User: The target is a SnoaL-like domain from Candidatus Nitrosocosmicus franklandus: MARDYLSDNFSYVSPVNSFDNPESYLKYFERQYQIRGLTKLDFKKVFTEEKDVCILQEYDSQIMCFWIKVDDNEKINSIRAILDPRPFMQPK

The starting nanobody, numbered sequentially rather than by an antibody scheme: QVQLVETGGGLVQPGGSLRLSCTASGFRGIILETTWYRQAPGKQRELVAVIYYNSGKTNYTDSVRGRFTISRDNTKNMVYLQMNSLKPEDTAVYYCNVNFNDSWGQGTQVTVSS

The two are predicted to dock like this:
Amino acid sequence: MARDYLSDNFSYVSPVNSFDNPESYLKYFERQYQIRGLTKLDFKKVFTEEKDVCILQEYDSQIMCFWIKVDDNEKINSIRAILDPRPFMQPK
Amino acid sequence: QVQLVETGGGLVQPGGSLRLSCTASGFRGIILETTWYRQAPGKQRELVAVIYYNSGKTNYTDSVRGRFTISRDNTKNMVYLQMNSLKPEDTAVYYCNVNFNDSWGQGTQVTVSS
């Protein structure tokens, strides 16, 4: 189960959602699962330096960057998702 | 706080059609996608359809593909679910959601029966 990869003090931040615990983040991920497709992760690029991992991944015809930090116990303790918001700021 | 209002549900015969509407109010920020879910009695809430706001791409769960169409009117900030060829197994409360958030509206009841 993915829970074993997350620290107890794990947090997630994106332009649209934030979660301050692993359980809330995993529920959010599960809600997307049925529609996204069930294949293996398809990363565009992965960069690693010490305890930082950056993943570039396509989301909705844009590149989203995930900045992942790993703690001293080899668990993920934070993820920040970054994208360009301008295509989504259309007139309402 | 986001307020979601679903409308357009009702009682319809098998083979009939309904159009559901989703309005999000009190929302501050961007919307990346809107989804429709449904929950039948005794079942878990399930994803039905999604529309992605940048590309306009859509996707559907297999049981509704070809019969349901999700669409967006960005001039009115409205998202719709056009449901055609309705079957008794489509009977459920239907909910919309933005950004896969954990906040939910009251939903709108769809009942398909002869």

Advisor: All structures and binding outcomes here are computed, not measured.

User: What happens with phenylalanine in place of the binder's Tyr52 and aspartate in place of its Asn101?

Advisor: Tyr52, in CDR2, rests against target Tyr59 and Asp60, while Asn101, in CDR3, hydrogen-bonds to target Asn17. The design is predicted to bind more tightly and becomes the incumbent, the base for further substitutions. Phe52 also reaches target Ile35 and Thr39, Asp101 keeps the hydrogen bond, and binder Asp102 gains a salt bridge to target Arg31. Losing the hydroxyl may suit the ring's partly nonpolar surroundings, but either substitution could be responsible.

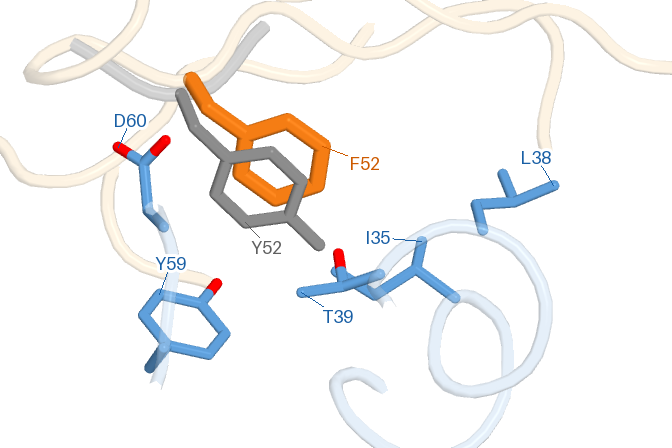
Phenylalanine in place of Tyr52 near target Ile35, Thr39, Tyr59 and Asp60, with the old side chain gray, the new one orange and target residues blue. In every panel, a dashed line is a polar contact in that particular model; a bond that most other predictions lack is treated as absent in the text.

User: And phenylalanine in place of the binder's Gly29?

Advisor: This CDR1 glycine has no lasting contact with the target. Predicted affinity falls. The ring finds no steady partner either, and the contacts leave the loss unexplained.

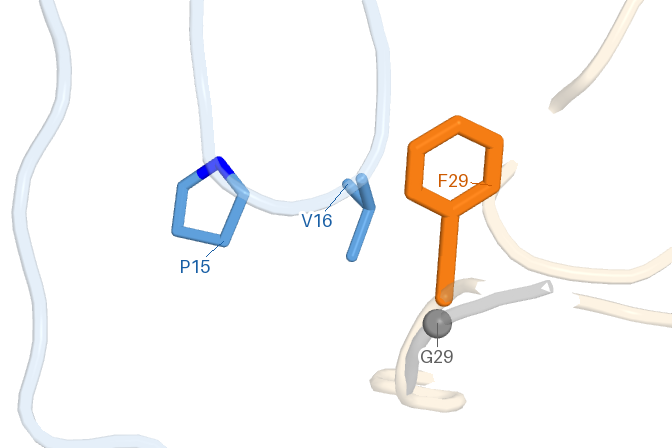
Phenylalanine in place of Gly29, with target Pro15 and Val16.

User: What about threonine in place of the neighboring Arg28?

Advisor: The arginine also has no regular target partner. Predicted binding is about the same, so the incumbent stays. Threonine likewise remains unengaged, which probably explains the tolerance.

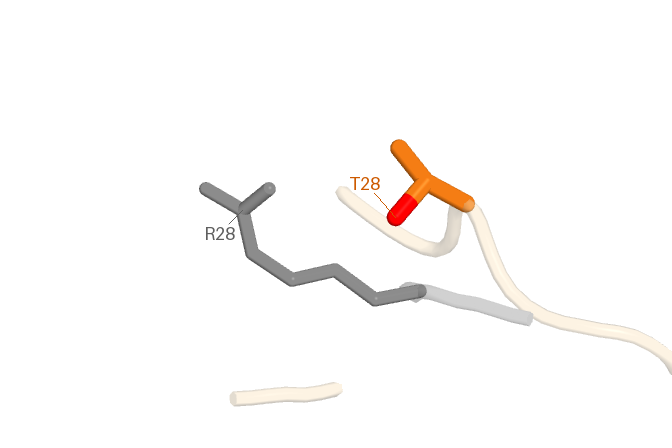
Threonine in place of Arg28, with the old binder overlaid on the new pose and no target residue close enough to draw.

User: Suppose the binder has glycine in place of Leu32, leucine in place of Phe52 and phenylalanine in place of Tyr53.

Advisor: Leu32 lies against target Val16, Leu83 and Phe88, Phe52 holds the patch around target Tyr59, and Tyr53 meets target Phe88. This design comes out far behind in the prediction, with no reliable placement on the target. Removing nonpolar bulk at 32 and 52 is a plausible cause, though the three effects cannot be separated.

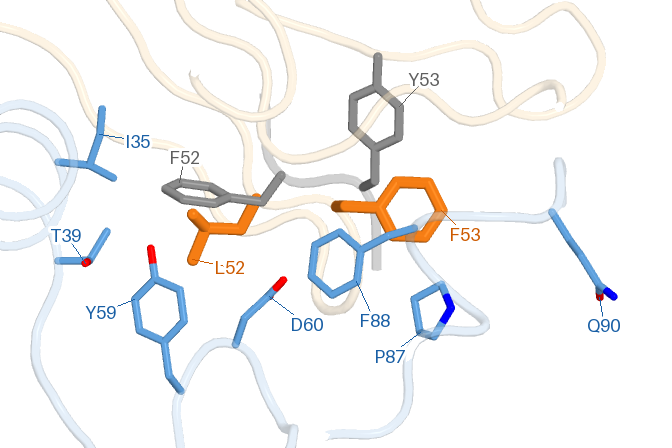
Leucine in place of Phe52 and phenylalanine in place of Tyr53, with target Ile35, Tyr59, Asp60 and Phe88.

User: How does leucine in place of the binder's Asn59 fare?

Advisor: Asn59, in CDR2, touches target Leu38. The variant is a poorer predicted binder. Leucine makes no steady contact, the nanobody shifts, and binder Leu47 and Phe52 lose target Ile35. The polar amide may help position this edge of the interface, even beside a nonpolar partner.

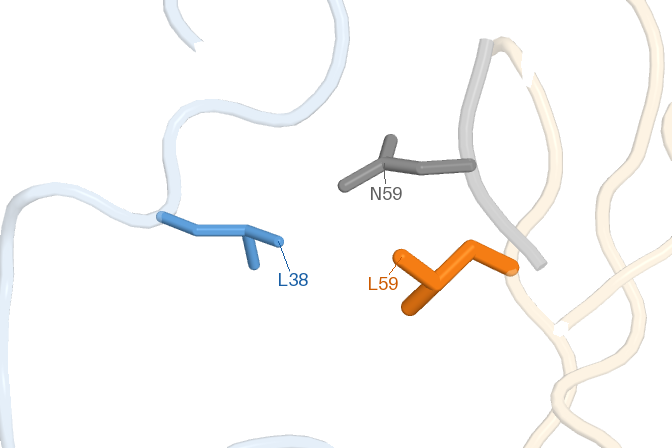
Leucine in place of Asn59, with target Leu38.

User: And aspartate in place of the binder's Tyr53?

Advisor: The tyrosine leans on target Phe88. Predicted affinity is essentially unchanged, and the incumbent stands. Aspartate still touches Phe88, suggesting that this contact does not require a ring.

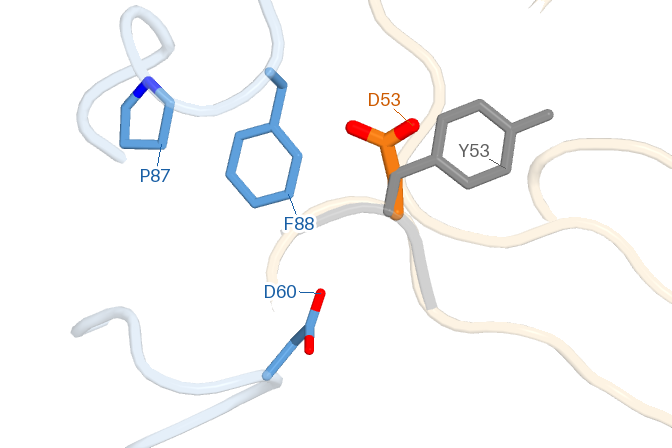
Aspartate in place of Tyr53, with target Asp60, Pro87 and Phe88.

User: What if the binder takes histidine in place of Ile30, isoleucine in place of Val50 and phenylalanine in place of Asp101?

Advisor: Ile30 nestles against target Val16, Pro85 and Phe88, Val50 has no stable contact, and Asp101 bonds to target Asn17. The design is predicted to bind much more weakly, and its position is uncertain. Histidine may be too polar for that hydrophobic patch, and phenylalanine cannot form the side-chain hydrogen bond, but neither is tested alone.

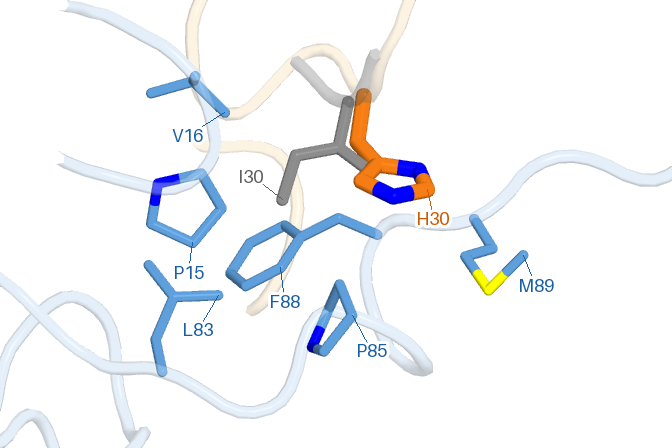
Histidine in place of Ile30, with target Val16, Pro85 and Phe88.

User: What about tryptophan in place of the binder's Asn54, lysine in place of Ser55 and histidine in place of Asn99?

Advisor: Asn54 and Ser55 both hydrogen-bond to target Asp60 through backbone and side chain. Asn54 also touches target Phe88, and Asn99 meets target Val16. Predicted affinity falls sharply, and no dependable complex emerges. Larger residues may disrupt the close fit around Asp60, despite lysine's complementary charge, although His99 could contribute.

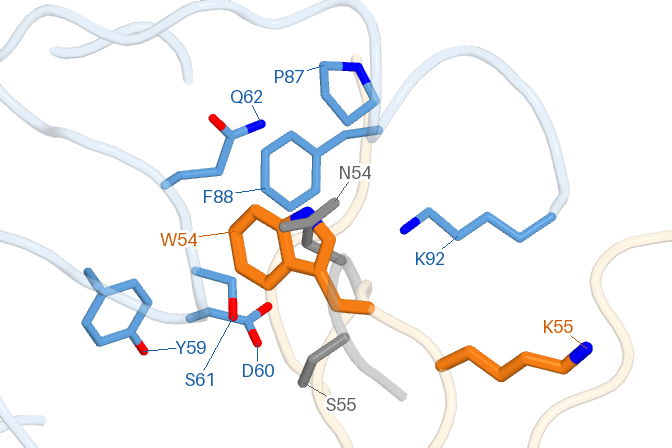
Tryptophan in place of Asn54 and lysine in place of Ser55, overlaid on the earlier pose, with target Asp60, Ser61 and Phe88.

User: Consider serine in place of the binder's Ile30, glycine in place of Asn54 and histidine in place of Phe100.

Advisor: Ile30 covers the patch around target Val16, and Asn54 grips target Asp60. Phe100 contacts target Tyr28, Arg31, Gln32 and Ile35, with a backbone bond to Arg31. The result is a far poorer predicted binder. Ser30 retains only target Phe88, and Gly54 only its backbone bond to Asp60. His100 keeps all its predecessor's partners, so the first two substitutions are the likelier causes.

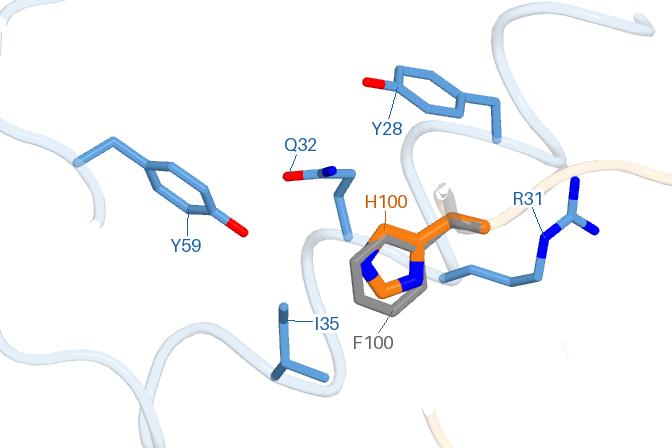
Histidine in place of Phe100, with target Tyr28, Arg31, Gln32 and Ile35.

User: And alanine in place of Phe100, on its own?

Advisor: That removes the ring lying against the target helix from Tyr28 to Ile35. The design comes out ahead in the prediction and is the new incumbent. Ala100 keeps target Tyr28, Gln32 and the backbone bond to Arg31. Binder Glu33 gains a hydrogen bond to target Gln32, and binder Leu47 and Val50 reach target Leu38. The smaller side chain may let the nanobody settle better against the helix.

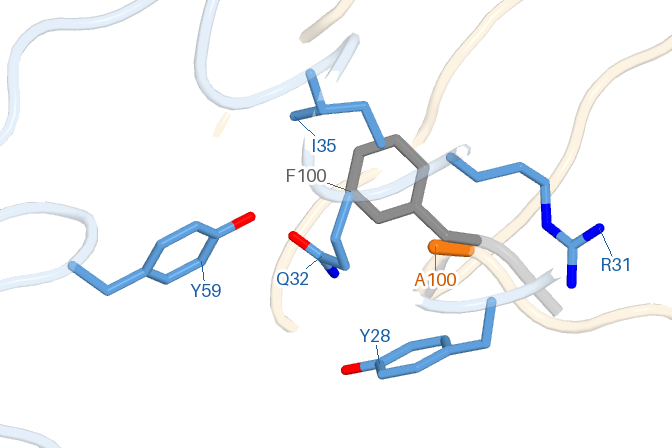
Alanine in place of Phe100, with target Tyr28, Arg31, Gln32 and Ile35.

User: What follows from tryptophan in place of the binder's Asn59 and threonine in place of Asp101?

Advisor: Asn59 now hydrogen-bonds to the backbone of target Leu38 as well as touching it, and Asp101 bonds to target Asn17. Predicted binding is much weaker, with no trustworthy pose. As with leucine, losing the amide at 59 may hurt, but Thr101 could share the blame.

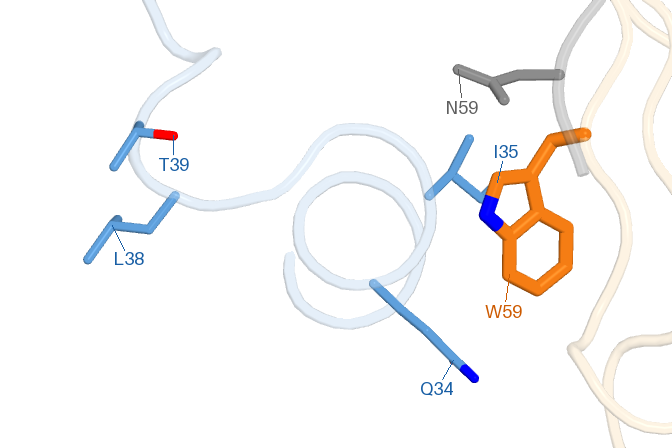
Tryptophan in place of Asn59, with target Gln34, Ile35, Leu38 and Thr39.

User: How about alanine in place of the binder's Val50 and glycine in place of Tyr53?

Advisor: Here Val50 touches target Leu38, and the backbone of Tyr53 bonds to target Asp60. The pair lands far behind in the prediction. Ala50 meets target Ile35 instead, Gly53 only grazes the target, and binder Glu33 trades its bond to target Tyr59 for a salt bridge with target Arg36. Since aspartate is tolerated at 53, glycine's flexibility or the shorter side chain at 50 seems a likelier cause than the missing ring.

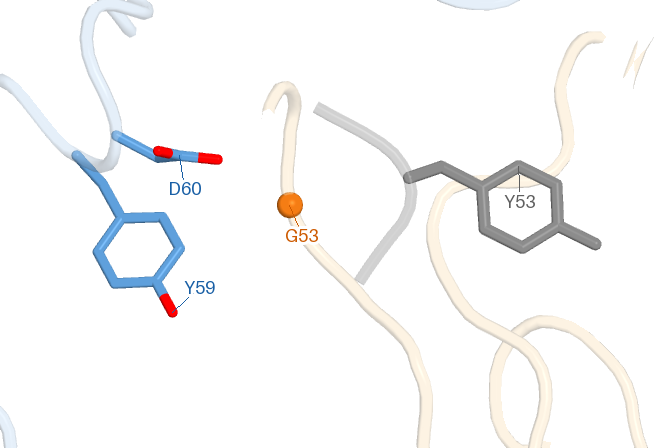
Glycine in place of Tyr53, with the old binder overlaid on the new pose, near target Tyr59 and Asp60.

User: And alanine in place of the binder's Asp102?

Advisor: Asp102 forms the salt bridge with target Arg31. Predicted affinity holds about level, so the incumbent remains. Alanine hardly reaches Arg31, and binder Trp104 loses it too. The bridge apparently adds little, as is common when water competes for the charges.

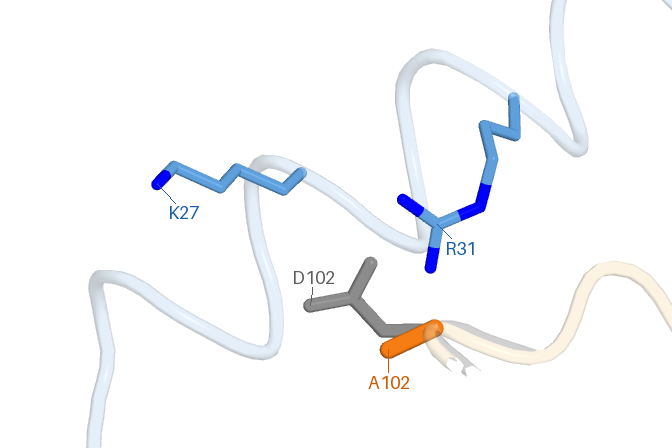
Alanine in place of Asp102, with target Lys27 and Arg31.

User: What if the binder has valine in place of Ile30, tyrosine in place of Ile31 and isoleucine in place of Asn99?

Advisor: Ile30 contacts target Val16, Pro85 and Phe88, Ile31 just brushes Phe88, and Asn99 meets Val16. The design is predicted to bind far more weakly. Tyr31 gains a backbone bond to target Phe88 and contact with Gln90, but Val30 loses Pro85 and Ile99 leaves Val16. Those losses may outweigh the gains, though no substitution is isolated.

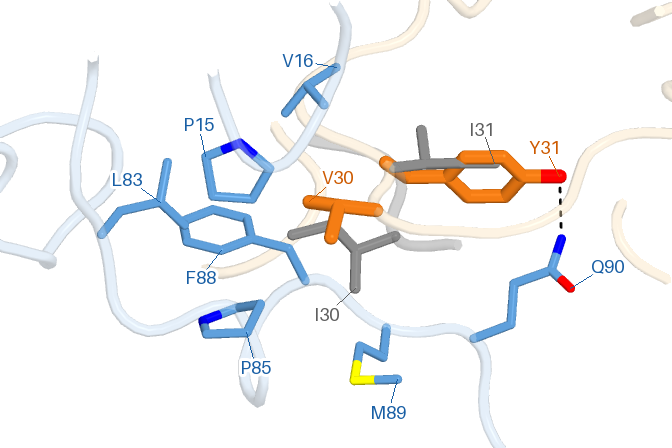
Valine in place of Ile30 and tyrosine in place of Ile31, with target Val16, Pro85, Phe88 and Gln90.

User: What does tyrosine in place of the binder's Ser55 do?

Advisor: Serine bonds to target Asp60 through its backbone and hydroxyl. Predicted affinity falls steeply, and the binding position is unresolved. Tyrosine's hydroxyl sits much farther from the backbone, so it probably cannot reproduce that compact arrangement.

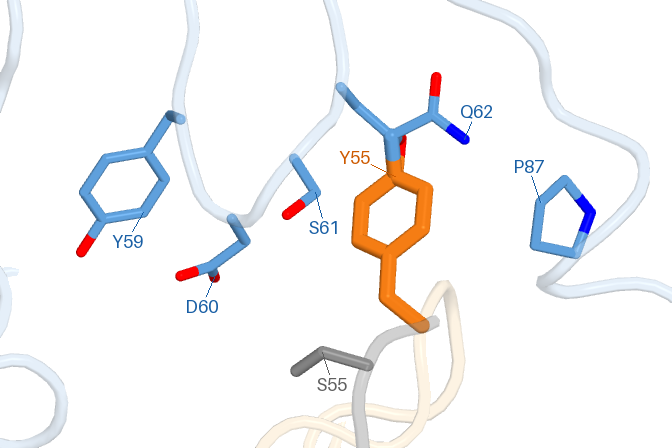
Tyrosine in place of Ser55, with target Tyr59, Asp60 and Ser61.

User: And threonine in place of the binder's Arg28, phenylalanine in place of Gly29 and threonine in place of Ser55?

Advisor: Arg28 and Gly29 still lack steady partners, while Ser55 holds target Asp60. This is a better predicted binder, and it becomes the incumbent. Thr55 keeps both hydrogen bonds and also packs against Asp60. The backbones of Thr28 and Phe29 bond to target Gln90, and that of binder Ile31 to target Phe88. Individually, on an earlier incumbent, Thr28 is neutral and Phe29 unfavorable, so the gain may come from Thr55, from a combined effect on CDR1, or from both.

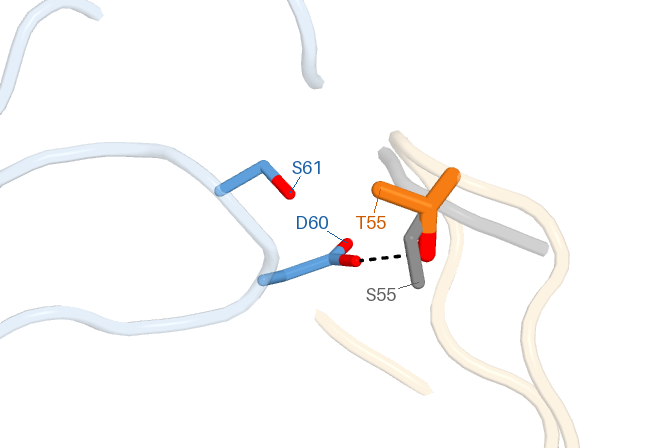
Threonine in place of Ser55, with target Asp60 and Ser61.

User: Which design is best overall, and what does this target want?

Advisor: The design just described is best, with a confidently modelled interface and far tighter predicted binding than the start. It carries Thr28, Phe29, Phe52, Thr55, Ala100 and Asp101: QVQLVETGGGLVQPGGSLRLSCTASGFTFIILETTWYRQAPGKQRELVAVIFYNTGKTNYTDSVRGRFTISRDNTKNMVYLQMNSLKPEDTAVYYCNVNADDSWGQGTQVTVSS

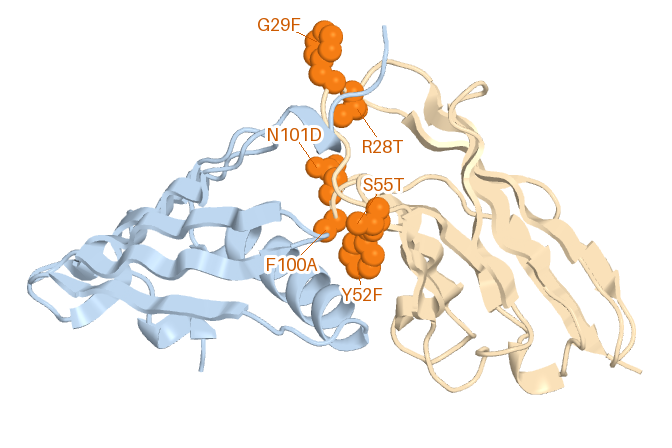
The final complex, with the target pale blue, the binder pale orange and side chains that differ from the start as orange spheres.

The predictions favor nonpolar side chains at binder Ile30 and Leu32 against target Val16 and Phe88, and Phe52 between target Ile35 and Tyr59, although these positions change only in combinations. Target Asp60 appears to want compact hydrogen-bonding residues, asparagine at binder 54 and serine or threonine at 55. Asparagine is favored at binder 59 beside target Leu38, and alanine over phenylalanine at 100 against the helix. In the best model, the CDR1 backbone also bonds to target Phe88 and Gln90.

Binder 53 tolerates aspartate, and the salt bridge from 102 seems dispensable. The predictions argue against a large side chain at 55, a nonpolar one at 59 and, less directly, a smaller or polar one at 30.